Biochemist: The target is a ferric uptake regulator family protein from Clostridium, with this sequence: MNWENLLKDKKIKVTRARIDILKILQECQKSMTAEHIYSIFCEHNKDVNISTIYRSLELFEEKNIVDKVFLPEGVNGFSLKKDDHKHRLKCEVCNKEILVHCPFKQIEELINSEANFKITDHSITLKGICEDCNDKNNKEKHN

The starting binder is a nanobody: QVQLQESGGGLVQPGGSLRLSCAASGTISRLFSMGWYRQAPGKERELVASISYDDDTNYAESVEGRFTISRDNVKNTLYLQMNSLKPEDTAMYYCRDYLYDSWGQGTQVTVSS

Folding the sequences together gives this model.
């Protein structure tokens, strides 16, 4: 991922700290607090204020780069927005398939907080009836 | 999530060398942000060396110039090359992943006296 280009496209001033925050978020499979990101900088002697990290994360949220979620520890966590996590929705009549955005992200964060579990995978099967098949003539297709 | 397994410890004479390895497994694509720690009997665990996501390294003053941290992201293995070993280097050595805050079980290094 070219984070420099993403920041330029979003009209965000490119700084080393902002690039590094995005790299850290990219590598982690879970939401991260500003404090956790800060501790990584500290462990490597990077001279970055925690306030800089907060301001950067808030700007990233405003520009739709990250999601902010409330964690059980009573603090905000941040994660990169997923771009193309989609699931198939299949028409039961004509077998037409479309892709829909995953609705599960908020549910995963809720379950993680309540159950003390980390969800590592999920699978969703969606079936329905497309608009073309859901007309007034559906009486004949009901078997 | 990330499991870390150290190896390469042992008994060595003063002035000798050892190379520690830390194999990472689990759901990882690479070693991102890592460190080596050590704990001698009766003492607190202390940082020995760290390597950042951008390959910057940091060393404790007591080991600088003698120890070298490195990583191989093809093998997902972190290394600590320890040269000119002293009795004061005797400790249990631990590998740490900062991103997932995971620790290995440790490997014993004993420098004979």

With each chain numbered sequentially rather than by an antibody scheme, where is the site?

Structural biologist: It spans the target's helical residues from Arg16 to Glu27 and from His36 to His44, plus loop residues including Cys28, Met32, Asn45 and Lys46. All structures and binding outcomes here are predictions, with no measurements behind them.

Biochemist: Take S50I with D54N, in CDR2. Ser50 hydrogen-bonds to the target's Glu43 backbone, and Asp54 forms salt bridges with its Arg16 and Lys46, close to its like-charged Asp20. Is the pair favourable or unfavourable?

Structural biologist: Strongly unfavourable in the prediction, so the parent, our best design so far, stays. The variant has no reliable pose. Losing the hydroxyl or the charge could be responsible.

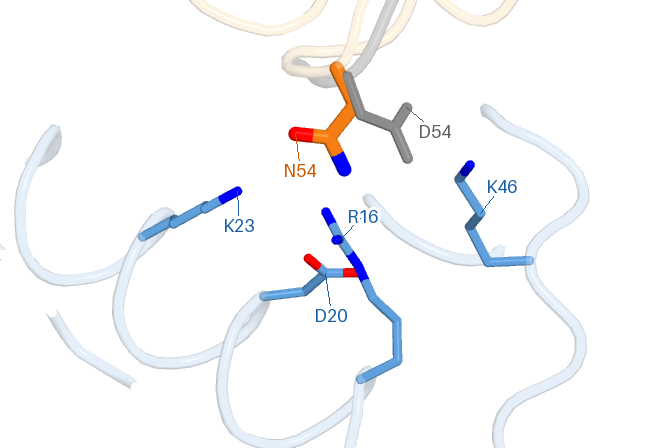
D54N overlaid on the parent's pose near target Arg16, Asp20, Lys23 and Lys46, with the old side chain gray, the new orange and target residues blue. Only one of the repeated predictions is pictured each time, with dashes for its possible hydrogen bonds; a bond that most other predictions lack is treated as absent in the text.

Biochemist: In R30K with S52L, CDR1's Arg30 lies against target Glu27 in a salt bridge, and CDR2's Ser52 rests on target His44. Do these substitutions favour binding?

Structural biologist: They are predicted to disfavour it and are dropped. Lysine keeps the salt bridge without the packing, and leucine still meets His44. Elsewhere, binder Ser33, Asp54 and Asn58 lose polar contacts, which may outweigh the new ones at Tyr53 and Asp56.

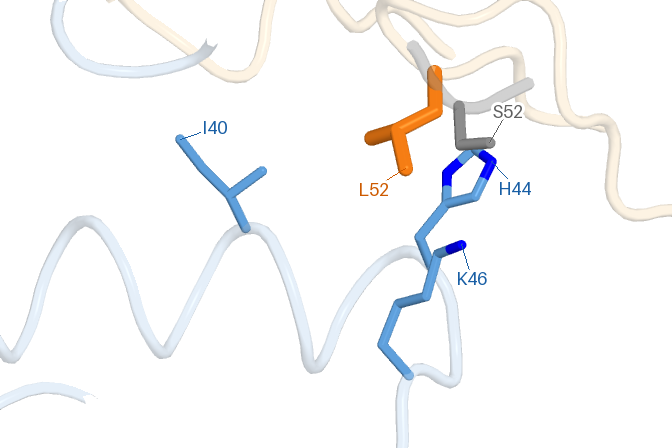
S52L beside target Ile40, His44 and Lys46.

Biochemist: What do F32Y and S33A do to affinity? In CDR1, Phe32 sits against the target's Lys23, Ile24 and Glu27, and Ser33 hydrogen-bonds to its His44.

Structural biologist: They sharply reduce predicted affinity, so the parent stands. No convincing complex emerges. Tyrosine's hydroxyl may fit poorly, or alanine may cost a useful hydrogen bond; the effects can't be separated.

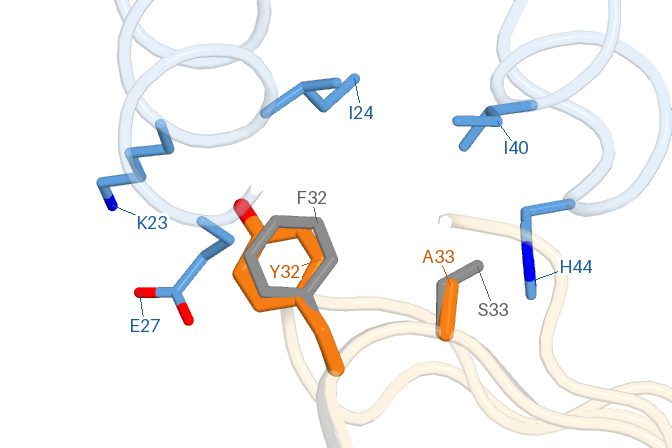
F32Y and S33A with target Lys23, Ile24, Glu27, Ile40 and His44.

Biochemist: CDR2's Tyr53 hydrogen-bonds to target Asp20 and packs against both it and Ile24. Is Y53W favourable?

Structural biologist: On this parent it is computed to be highly unfavourable, and is set aside. The pose is too uncertain for contacts to explain why. Perhaps the larger ring cannot settle among these particular binder neighbours.

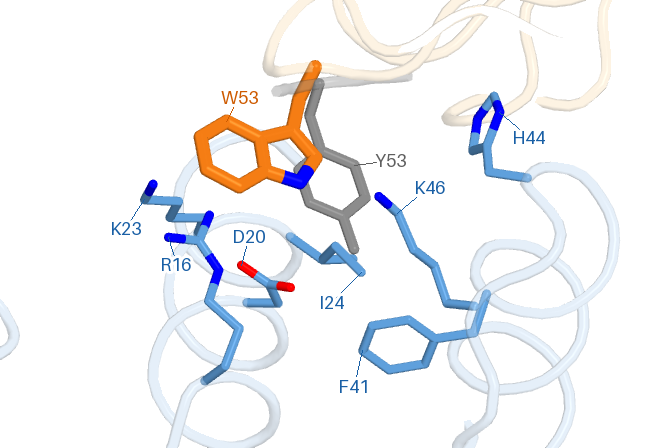
Y53W overlaid on the parent's pose, among target residues including Asp20, Ile24 and Phe41.

Biochemist: S33N with S50N replaces the serines bonded to the target's His44 and Glu43 backbone, respectively. Does that favour or disfavour binding?

Structural biologist: Neither, by prediction, so the serines remain. Both asparagines hydrogen-bond to His44 and lean on it, and Asn50 keeps the backbone bond. Binder Tyr53 gains contacts while Asp54 loses its bridge to target Lys46, so the changes may cancel.

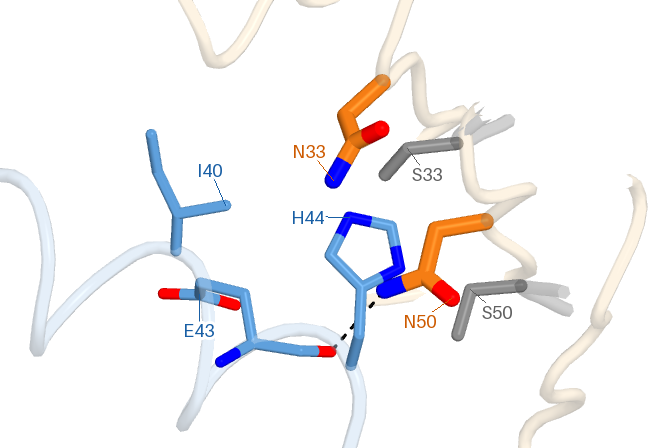
S50N and S33N near target Ile40, Glu43 and His44.

Biochemist: Asn58, in CDR2, hydrogen-bonds to the target's Asn45 and His44 backbone. What does N58K do to affinity?

Structural biologist: It leaves modelled affinity about the same and isn't adopted. Lysine bonds to Asn45, lies along it, and switches to the Glu43 backbone, apparently an even exchange.

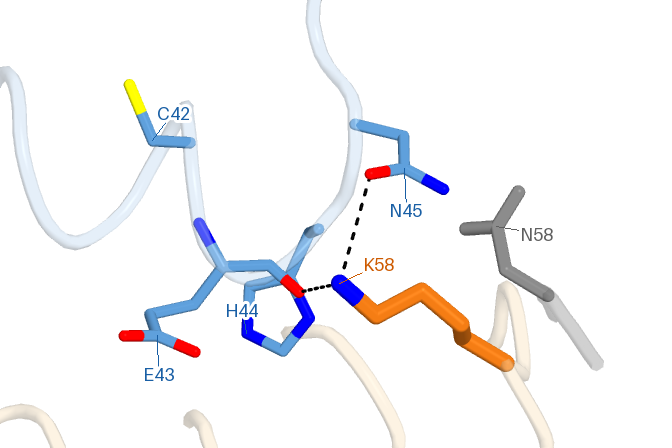
N58K with target Cys42, Glu43, His44 and Asn45.

Biochemist: S52D puts an acid where the binder's serine rests on target His44. Favourable or unfavourable?

Structural biologist: Favourable in the prediction, and this variant becomes the parent. Asp52 keeps the His44 contact and forms a salt bridge with target Lys46, while binder Asp54 swaps Lys46 for Lys23. Although binder Asn58 loses its bond to Asn45, engaging both target lysines plausibly explains the gain.

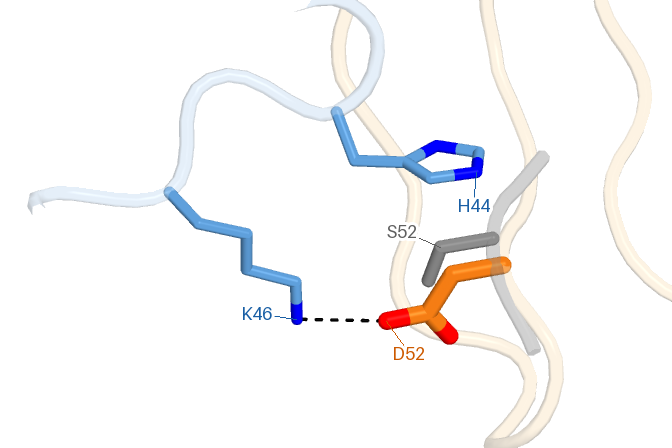
S52D beside target His44 and Lys46.

Biochemist: Consider S50G with Y98N. Ser50 now hydrogen-bonds to the target's His44 as well as its Glu43 backbone. CDR3's Tyr98 packs against both residues, and its backbone bonds to target His36. Does the pair favour binding?

Structural biologist: It is predicted to, and both substitutions carry forward. Gly50 only grazes His44, and Asn98 keeps the His36 bond and Glu43 packing. Binder Asn58 now bonds to the Glu43 backbone and rests on His44. Smaller side chains may let the surfaces settle together, though neither substitution can be credited alone.

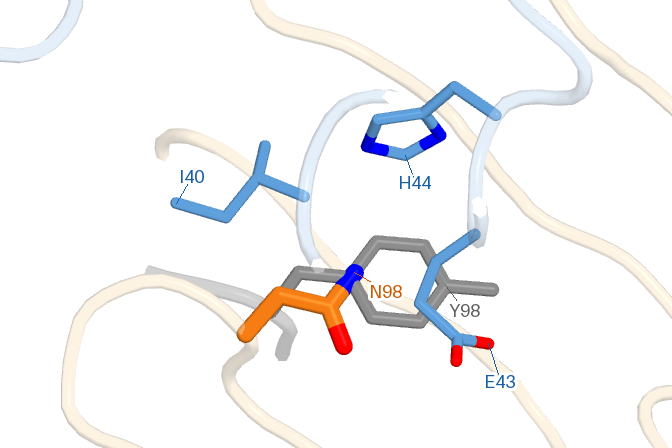
Y98N near target Ile40, Glu43 and His44.

Biochemist: So Asn98 touches the target's Glu43 and His36. What does N98I do to affinity?

Structural biologist: It raises computed affinity, giving a new parent. Isoleucine loses the backbone bond to His36 but packs against Ile40 as well as Glu43, and the binder's framework Tyr37 also closes on Glu43. Covering hydrophobic Ile40 with an aliphatic side chain is the likely benefit.

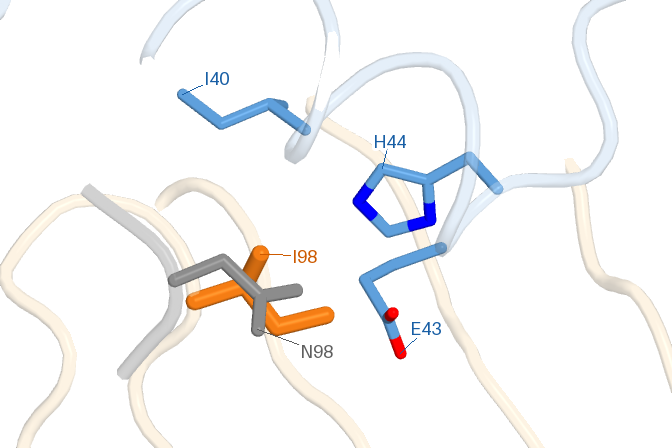
N98I with target Ile40, Glu43 and His44.

Biochemist: In R30N with Y53V, Arg30 starts out paired with target Glu27, and Tyr53 bonded to target Asp20 and packed against Asp20, Lys23 and Ile24. Is this favourable?

Structural biologist: It is predicted to be very unfavourable, so we keep the parent. The variant cannot be placed with confidence. Removing a positive charge and an aromatic ring together probably strips too much from this helix.

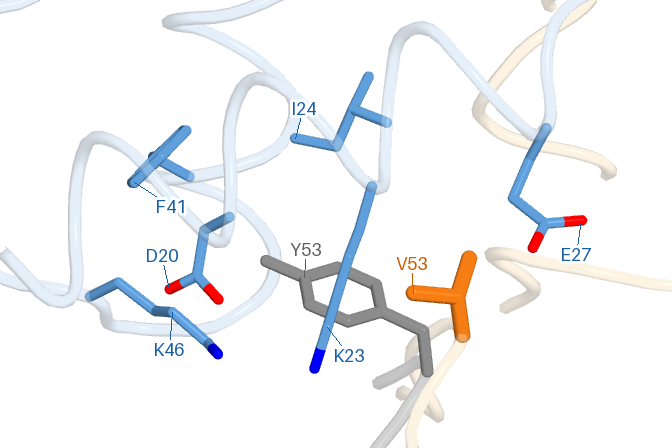
Y53V among target residues including Asp20, Lys23 and Ile24.

Biochemist: Ile98 lies against the target's Ile40 and Glu43. Does I98L favour or disfavour binding?

Structural biologist: It does neither in the model, and isoleucine stays. Leucine covers the same residues and regains the backbone bond to His36, while binder Arg96 loses its salt bridge with Glu43. Either aliphatic shape seems to serve.

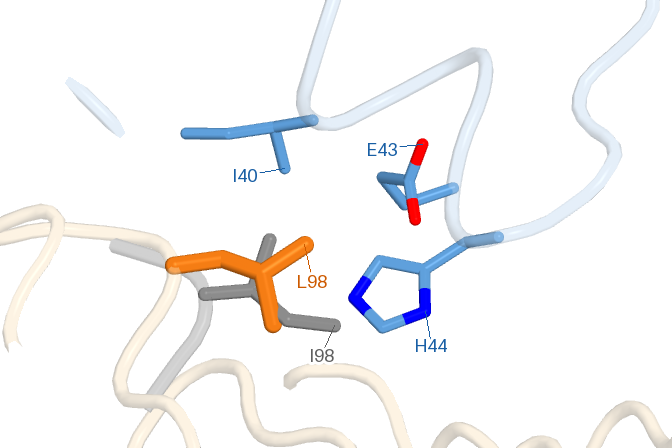
I98L beside target Ile40, Glu43 and His44.

Biochemist: R30D changes the arginine that forms a salt bridge with target Glu27. What happens to affinity?

Structural biologist: Predicted affinity falls, and Arg30 is retained. Aspartate puts a negative charge close to Glu27, presumably turning attraction into repulsion.

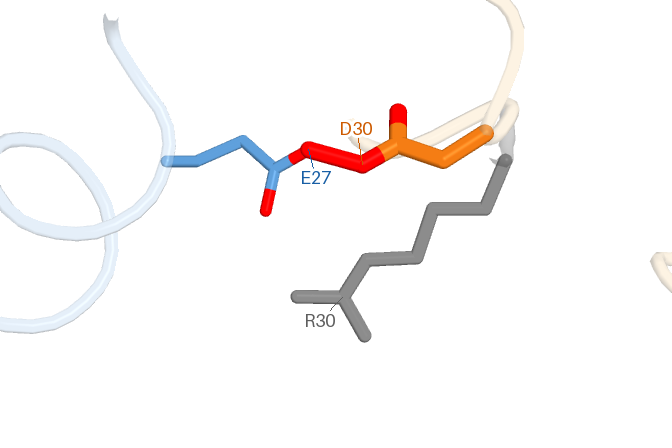
R30D next to target Glu27.

Biochemist: Take Y53W on the current parent, where Tyr53 bonds to target Asp20 and touches Lys23 and Ile24. Favourable or unfavourable?

Structural biologist: Favourable this time, by prediction, and it joins the parent. Tryptophan keeps the Asp20 hydrogen bond and the packing on Asp20 and Ile24, and trades Lys23 for Ile40, Phe41 and His44. Spanning both helices probably buries more hydrophobic surface. The same substitution fares badly without Gly50, Asp52 and Ile98, so it appears to depend on one or more of them.

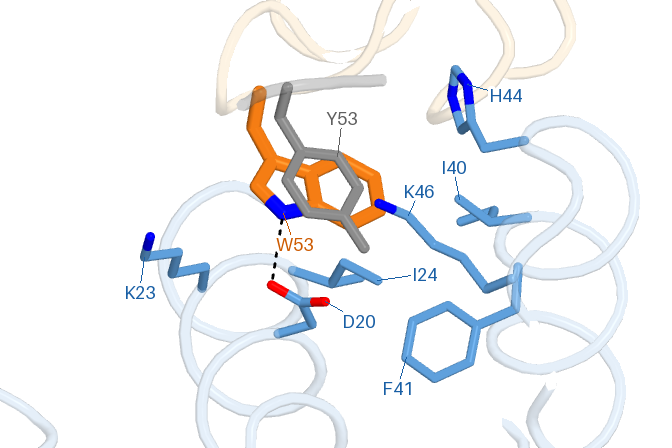
Y53W among target residues including Asp20, Ile24, Ile40, Phe41 and His44.

Biochemist: CDR1's Met34 only brushes target His44. Does M34Y favour binding?

Structural biologist: The prediction is about even, so methionine stays. Tyrosine makes just as little contact, suggesting that this position contributes little directly.

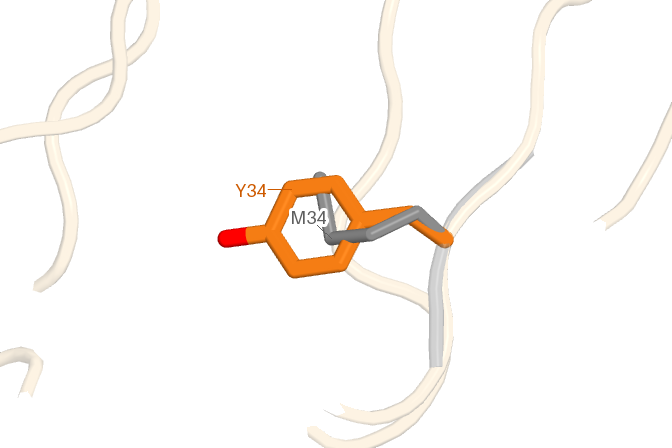
M34Y, with no target residue near enough to draw.

Biochemist: Phe32 rests on the target's Lys23, Ile24 and Glu27. What does F32R do to affinity?

Structural biologist: It reduces modelled affinity and is not kept. Arginine stays against Glu27 and forms a salt bridge with it, but loses Lys23 and Ile24. That charge pair, even with added packing by binder Asp54 and Tyr100, apparently cannot replace the ring's nonpolar contact.

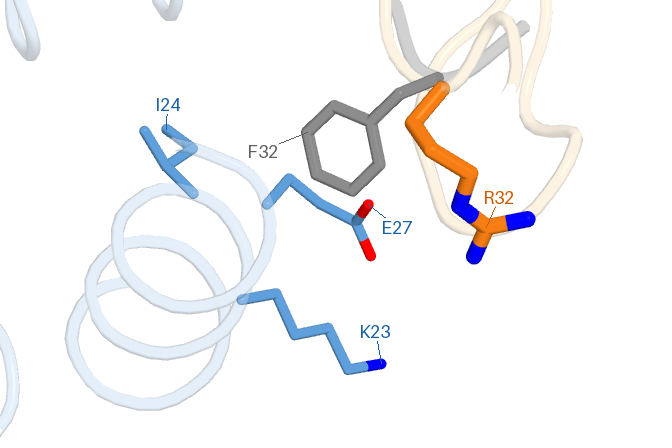
F32R with target Lys23, Ile24 and Glu27.

Biochemist: Which design is best overall?

Structural biologist: The one carrying S50G, S52D, Y53W and Y98I. It has a confidently modelled interface and is predicted to bind far better than the start: QVQLQESGGGLVQPGGSLRLSCAASGTISRLFSMGWYRQAPGKERELVAGIDWDDDTNYAESVEGRFTISRDNVKNTLYLQMNSLKPEDTAMYYCRDILYDSWGQGTQVTVSS

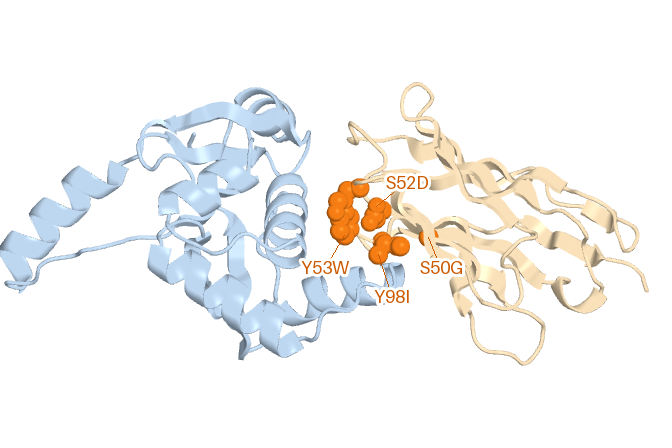
The final complex, target pale blue and binder pale orange, with side chains that differ from the start as orange spheres.

Biochemist: What does this target want from a binder?

Structural biologist: The predictions favour nonpolar packing bordered by complementary charges. Binder Phe32 covers target Ile24, isoleucine or leucine at 98 covers Ile40, and Trp53 reaches both, given the accompanying changes at 50, 52 and 98. Binder Leu99, never varied, lies against target Cys28 and Met32.

Around these, the models favour binder Arg30 opposite target Glu27, and acids at 52, 54 and 56 facing the target's Lys46, Lys23 and Arg16. Binder Ser33 bonds to target His44, while Tyr37 and Arg96 engage Glu43. Glycine is accommodated at 50, and 34 and 58 tolerate the substitutions tried.

The predictions argue against an acid at 30 or arginine at 32. Isoleucine at 50, leucine at 52, valine at 53 and alanine at 33 are also suspect, though each appears only alongside another substitution.